Biochemist: An arginine stands out on one helix of this site, with aromatic and acidic binder side chains gathered around it. The target is a putative metal-dependent hydrolase from Alphaproteobacteria, possibly just one domain.

Target sequence: MSDTPKITPRDPGFSFAVDLPVYWHSDDPAISHFYNGLSLTFPEGERFFVDSVRHFADQITDPKLKSDVRGFAGQEAIHSREHVVYNQYLAKQGLEPEKIERLVTFGLRMGRKLPKKTQLAITCALEHYTALFAEAILENPKVMEGAHPQFANLWRWHALEESEHKAVAFDVFKAVDPGVRGYLRRIISMTLTTINFNLSALGNQIYLMKKSGELTNWRSWARSLNHLWGRDGVWRHVIKGVFSYYRPSFHPNDRDTDALVAKWRTWYAADIQSG

Starting minibinder: LRPLFRNEDDLFDDVRDYLRYQRVDPDDRDAVRRRFRFYVEAYEYFFGLDDDDDDDDRREIDRAFDRFLRYLRR

Modelled complex:
């Protein structure tokens, strides 16, 4: 616990030229719009995450966890900034993402009316989702095979940082709501989060397919289904990992990603930071 | 930035550790200043502290950087 590396933000500085392909993954609209649709949720979602953790920062006594909370907030700040740029690119492509962004903002405004411990539990659930998504992206190079390098690098960088801070919100939650009450709060929150997040992800994908005139492109939908749910599917990996969250003894570090993180830190230093 | 940073020393500790992580030459003042500015601006952007008057923001960051340099000598 106390000897893990310091969590600190990176500055990738991605820029999105207007001539980048909208169907950046495998020239496929459904696969690309799955990721494009997820990007629409991140700026406001990550603000929600930080706010929910920040509310409890004064109750944290462990100096390492206090430092990790600051690093987590810094990482999420840069995630938000980079995804705003990404989402502005989607708007310039005529996809009208602002309608989805308004729905996301509305949903999070409703979420901010919940008890603060429940907001933190929702953050813990979604951080588990992002950590599992990050594993899927980082463990299997085929996930981003066929993706334009600009977009692949953004998602890999984001995945690296999600893997680095995956335990922060959970450790804060355990400090402020331990015991059976805390357990029930987080598993109920995970169940409702699973319903809401998966429906939102699908809805965003459908909306973007409609806006690009691809709604009835059943071949693209079939390739997307295989990409997400096939043998090495990204979302198959994520959903399988959700079940472990329900164990009373669950902790995000039960999944040992240290070697994976070390590999991708080396990648960032060589391929993004130097470039 | 409260309650994340209780005082300026919390921020300066984090920036110092960031510089060490990035292996920045502490004698390269331009590189140190650039990394300090990045770190501060990341939080200011996210928490809505970045106002439209860039000249005032730049002067405040420059003053904070001078304090950071003094902090490093402690």
């Amino acid at each position: 616990m106390s000897d893990t590396p310091k969590i600190t933000p990176r500055d990738p500085g991605f820029s999105f030229a207007v001539d980048l392909p909208v169907y950046w993954h495998s020239d496929d609209p459904a696969i690309s719009h799955f990721y494009n649709g997820l990007s629409l949720t991140f700026p406001e979602g990550e603000r929600f995450f930080v706010d929910s953790v920040r509310h409890f920062a004064d109750q944290i006594t462990d100096p390492k966890l206090k430092s990790d909370v600051r690093g987590f907030a810094g990482q999420e700040a840069i995630h938000s900034r980079e995804h705003v740029v990404y989402n502005q690119y989607l708007a310039k492509q005529g996809l009208e993402p602002e309608k989805i962004e308004r729905l996301v903002t509305f949903g999070l405004r409703m979420g901010r009316k919940l008890p603060k411990k429940t907001q933190l539990a929702i953050t813990c659930a979604l951080e588990h989702y992002t950590a599992l998504f990050a594993e899927a992206i980082l463990e299997n190079p085929k996930v981003m095979e066929g993706a334009h390098p600009q977009f692949a690098n953004l998602w890999r960088w984001h995945a690296l940082e999600e893997s680095e801070h995956k335990a922060v919100a959970f450790d804060v939650f355990k400090a402020v709501d331990p015991g059976v009450r805390g357990y029930l709060r987080r598993i109920i929150s995970m169940t409702l989060t699973t319903i809401n997040f998966n429906l939102s992800a699908l809805g965003n994908q459908i909306y973007l397919m409609k806006k690009s005139g691809e709604l009835t492109n059943w071949r693209s939908w079939a390739r997307s289904l295989n990409h997400l749910w096939g043998r090495d599917g990204v979302w198959r990996h994520v959903i399988k990992g959700v079940f472990s969250y329900y164990r009373p003894s669950f902790h995000p570090n039960d999944r040992d990603t240290d070697a994976l993180v070390a590999k991708w830190r080396t990648w960032y230093a060589a391929d993004i930071q130097s470039g | 930035l409260r309650p994340l940073f209780r005082n300026e020393d919390d921020l300066f500790d984090d920036v110092r550790d960031y510089l060490r992580y990035q292996r920045v030459d502490p004698d390269d003042r331009d590189a140190v200043r650039r990394r300090f500015r990045f770190y501060v601006e990341a939080y200011e952007y996210f928490f809505g502290l970045d106002d439209d008057d860039d000249d005032d923001d730049r002067r405040e960051i420059d003053r904070a950087f001078d304090r950071f340099l003094r902090y490093l000598r402690r």

Structural biologist: That is the target's Arg70, met by the binder's Phe5, Asp10, Asp14 and Tyr43. Every structure and binding outcome here is computed, not measured. Each candidate is compared with the reference, the best design so far.

Biochemist: Is p.Asp17Gln with p.Arg58Asp expected to keep, gain or lose binding?

Structural biologist: Likely to keep it, so the reference stands. On the binder's first helix, Gln17 still rests against target Lys6 but gives up the salt bridge, which appears dispensable. Position 58, on the third helix, has no steady contact either way.

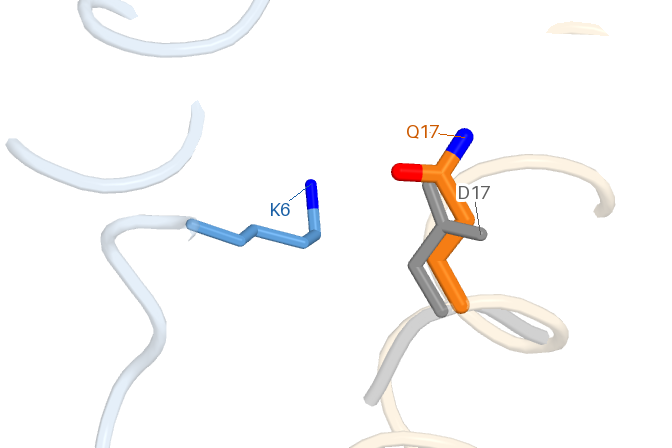
The p.Asp17Gln swap beside target Lys6, with the old side chain gray, the new one orange and target residues blue. Dashes in these pictures mark polar contacts in a single prediction; the text follows the consensus of the predictions, so the two can differ.

Biochemist: p.Pro3Leu with p.Arg35Glu: good idea or bad?

Structural biologist: Neither; predicted binding holds steady. Pro3, in the binder's opening loop, sits against target Ala57 and Asp58, which leucine only grazes. Glu35, on the second helix, brings a like charge near target Asp11. Neither looks helpful, so the contacts don't explain the tie.

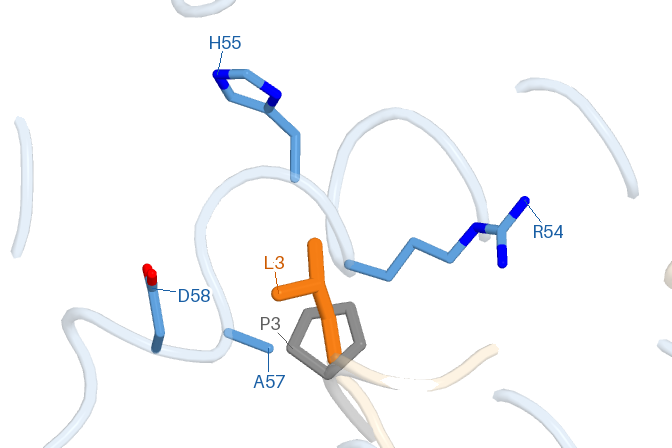
The p.Pro3Leu swap with target Arg54, His55, Ala57 and Asp58.

Biochemist: Does p.Leu4Lys with p.Tyr43Glu weaken or strengthen the association?

Structural biologist: Weakens it, by prediction, and the binder can't be placed reliably. In the reference, Leu4 leans on target Arg54, while Tyr43, on the second helix, covers target Ala73 and Gly74 and hydrogen-bonds to Arg70's backbone. Charges probably suit those spots poorly, but either swap could be responsible.

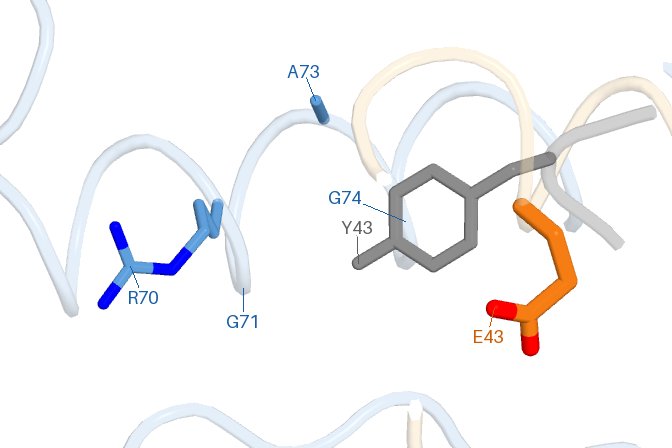
The p.Tyr43Glu swap with target Arg70, Gly71, Ala73 and Gly74.

Biochemist: What is expected of p.Tyr21Leu?

Structural biologist: A large predicted gain, making this the reference. Tyr21, on the first helix, touches target Thr8 and hydrogen-bonds to Arg10. Leucine nestles against both, and its backbone bonds to target Gln273. The smaller side chain may seat better on that target loop. Elsewhere, binder Leu4 moves from Arg54 to Ala57 and Lys66.

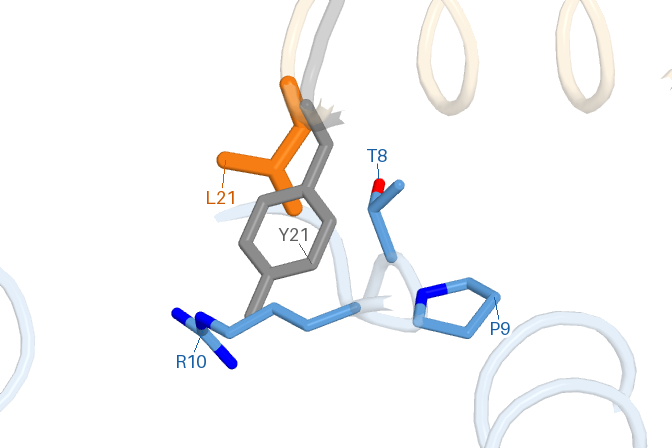
The p.Tyr21Leu swap with target Thr8, Pro9 and Arg10, the old binder overlaid on the new pose.

Biochemist: Is p.Phe5Met with p.Leu21Phe a good idea?

Structural biologist: A bad one; predicted binding drops sharply, and no dependable pose emerges. The swaps remove the loop's Phe5 ring from target Arg70 and return a ring to position 21. That fits a preference for leucine there, though losing Phe5 could matter just as much.

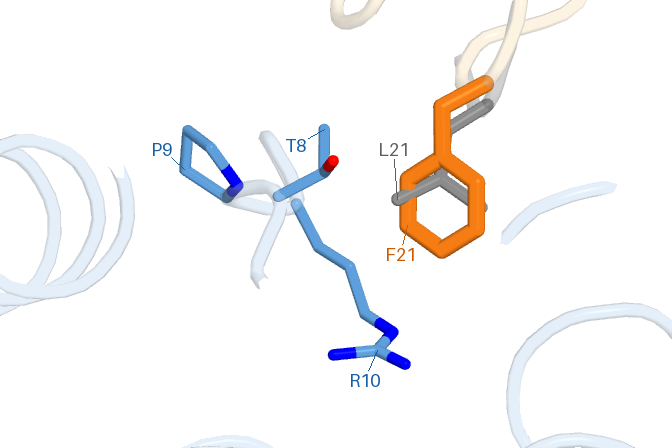
The p.Leu21Phe swap with target Thr8, Pro9 and Arg10.

Biochemist: Does p.Gln22Asn with p.Arg35Asn strengthen or weaken binding?

Structural biologist: Strengthens it in the model, and both swaps carry forward. Gln22, on the first helix, hydrogen-bonds to the backbone of target Asp11. The shorter asparagine bonds to the backbones of both Pro9 and Asp11 and lies against Arg10. Asn35 gives up the reference's salt bridge to Asp11. The closer fit to the loop may be what helps, but neither swap appears alone.

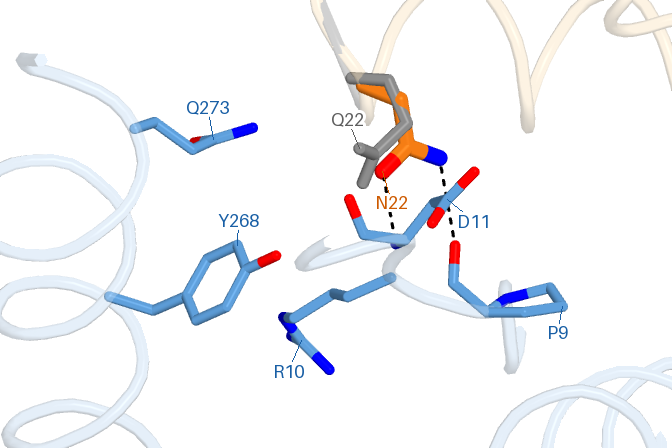
The p.Gln22Asn swap with target Pro9, Arg10, Asp11, Tyr268 and Gln273.

Biochemist: Should p.Phe5Tyr with p.Tyr18Phe keep, gain or lose binding?

Structural biologist: Likely to keep it, leaving the reference unchanged. Tyr5 still offers target Arg70 a ring. On the first helix, Phe18 stays against target Pro9 and Asp11, trading a hydrogen bond to Asp11 for contact with Ile78, perhaps an even exchange.

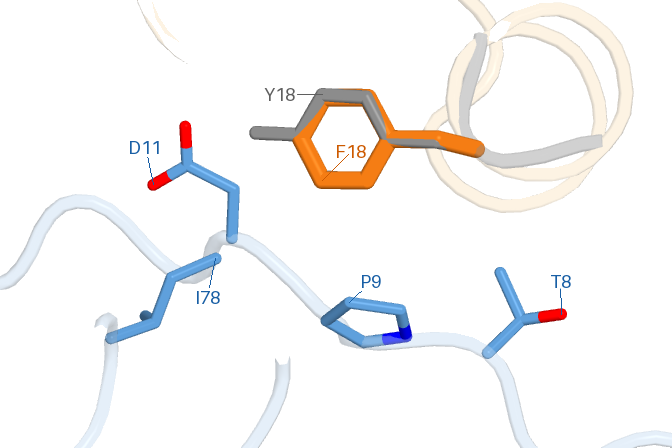
The p.Tyr18Phe swap with target Thr8, Pro9, Asp11 and Ile78.

Biochemist: And p.Tyr45His, good or bad?

Structural biologist: Neither; computed affinity stays about level. Tyr45, in the loop after the second helix, lies against target Arg47 and hydrogen-bonds to it. Histidine hardly reaches it, suggesting that this contact contributes little.

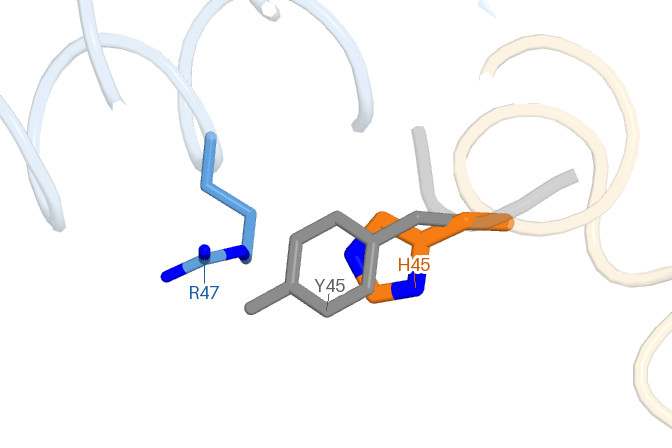
The p.Tyr45His swap beside target Arg47.

Biochemist: Does p.Leu4Ile with p.Phe47Leu tighten or loosen the association?

Structural biologist: Loosens it, the prediction says. Leu4 now nestles among target Ala57, Ile60, Lys66, Val69 and Arg70, with a backbone bond to Arg70. Isoleucine touches only Arg54 and Arg70, and neighboring Pro3 loses its hold. Binder loop residue 47 also leaves target Ala73 for Arg54. Isoleucine's branching near the backbone may fit poorly, but the swaps can't be separated.

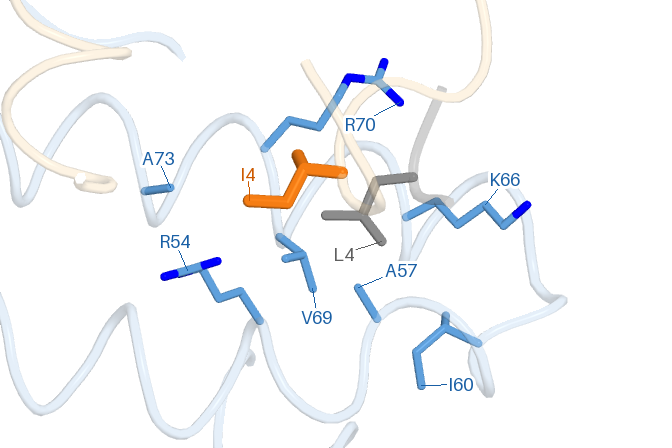
The p.Leu4Ile swap with target Arg54, Ala57, Ile60, Lys66, Val69, Arg70 and Ala73.

Biochemist: What is the expectation for p.Tyr45Glu?

Structural biologist: Binding is likely to stay much the same. Despite its complementary charge, glutamate forms no salt bridge with target Arg47, just a backbone hydrogen bond. This position seems tolerant.

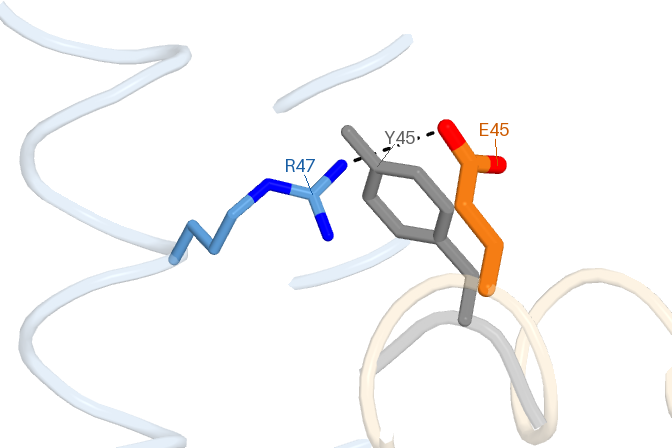
The p.Tyr45Glu swap beside target Arg47.

Biochemist: p.Leu4Trp: good idea or bad?

Structural biologist: Bad; predicted binding falls. Tryptophan leaves leucine's niche and touches only target Arg54, while binder Pro3 loses Asp58. This swap stands alone, so position 4 does matter, and the indole is probably too bulky.

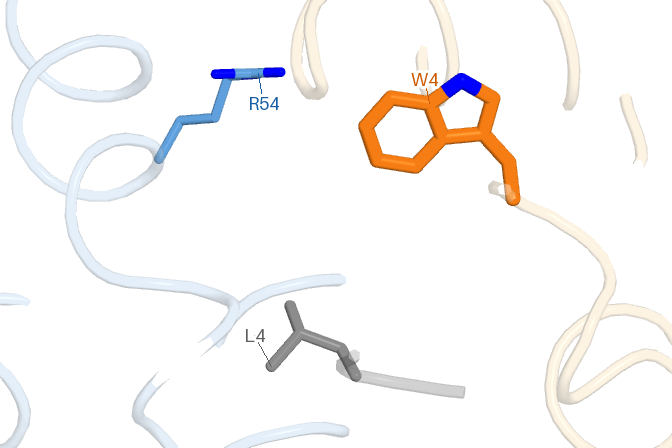
The p.Leu4Trp swap beside target Arg54, the old binder overlaid on the new pose.

Biochemist: Does p.Asp10Glu with p.Asn22Phe weaken or strengthen binding?

Structural biologist: Neither, as modelled, so the reference stays. Glu10, on the first helix, preserves the salt bridge to target Arg70. Phe22 exchanges backbone hydrogen bonds for packing against target Thr8, Arg10 and Gln273. Binder Leu4 slips partly out of its niche toward Arg54, so gains and losses may cancel.

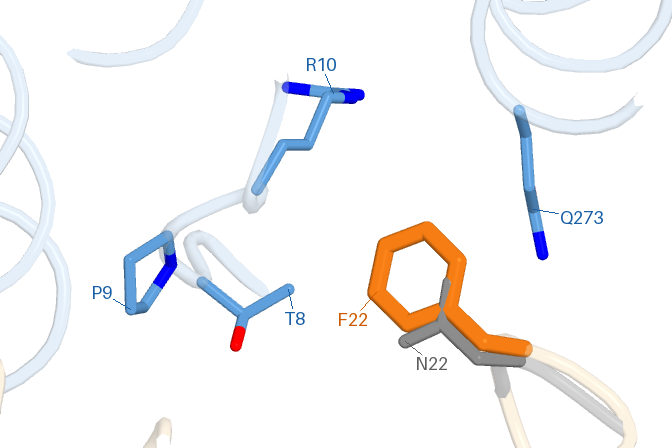
The p.Asn22Phe swap with target Thr8, Pro9, Arg10 and Gln273, the old binder overlaid on the new pose.

Biochemist: Is p.Asn22Asp with p.Tyr43His expected to keep, gain or lose binding?

Structural biologist: Likely to lose binding. Asp22 abandons the target loop for a hydrogen bond to Gln273, plausibly because it lacks asparagine's donor group and Asp11 repels it. His43 keeps the bond to Arg70's backbone and adds contact with target Pro9 and Gly74. But the pose shifts, taking binder Pro3 and Leu4 off Ala57, and either swap might cause that.

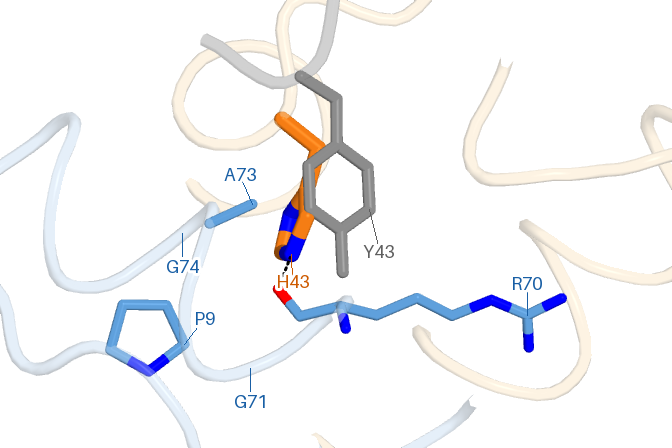
The p.Tyr43His swap with target Pro9, Arg70, Gly71, Ala73 and Gly74.

Biochemist: p.Tyr18Phe with p.Ala42Val: good or bad?

Structural biologist: Good; predicted affinity rises, and this becomes the reference. Phe18 again trades its hydrogen bond for target Ile78. On the second helix, Ala42 merely brushes target Ala77, whereas valine fills the space against Ala73 and Ala77. Binder Phe46 and Phe47 shed some contacts. Since Phe18 brings no gain alongside Tyr5, valine is the likelier contributor, though it is never isolated.

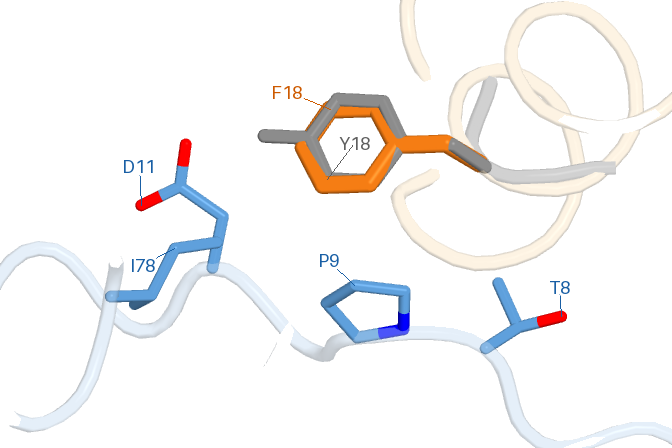
The p.Tyr18Phe swap with target Thr8, Pro9, Asp11 and Ile78.

Biochemist: Which design comes out best overall?

Structural biologist: That one, carrying p.Tyr18Phe, p.Tyr21Leu, p.Gln22Asn, p.Arg35Asn and p.Ala42Val. It is predicted to bind far better than the start, with a confidently modelled interface.

Final sequence: LRPLFRNEDDLFDDVRDFLRLNRVDPDDRDAVRRNFRFYVEVYEYFFGLDDDDDDDDRREIDRAFDRFLRYLRR

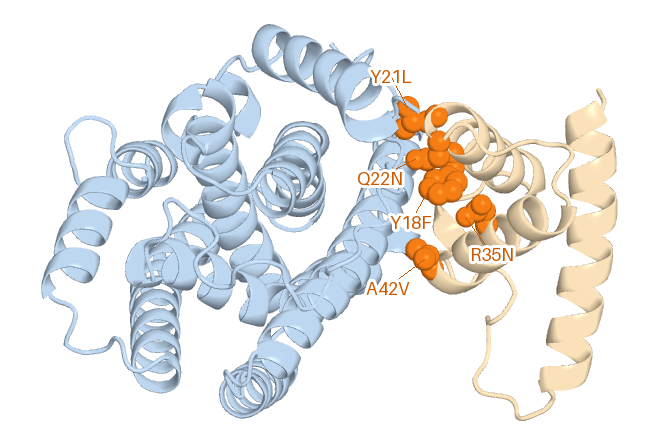
The final complex, with the target pale blue, the binder pale orange and side chains that differ from the start as orange spheres.

Biochemist: So what does this target want from a binder?

Structural biologist: The predictions favor leucine at binder position 4, beside target Ile60 and Val69, and at 21, against Thr8. Around target Arg70, the favored designs keep an aromatic ring at 5, acids at 10 and 14, and tyrosine at 43. The target loop from Pro9 to Asp11 suits a ring at 18 and asparagine at 22, though phenylalanine also seems tolerated at 22. Valine at 42 appears to complement the target's helical alanines. Position 45 is permissive, and salt bridges from 17 and 35 look optional.

The predictions argue against tryptophan at 4 and a return to tyrosine at 21. More tentatively, because these swaps come in pairs, they discourage lysine or isoleucine at 4, methionine at 5, phenylalanine at 21, aspartate at 22, glutamate or histidine at 43, and leucine at 47.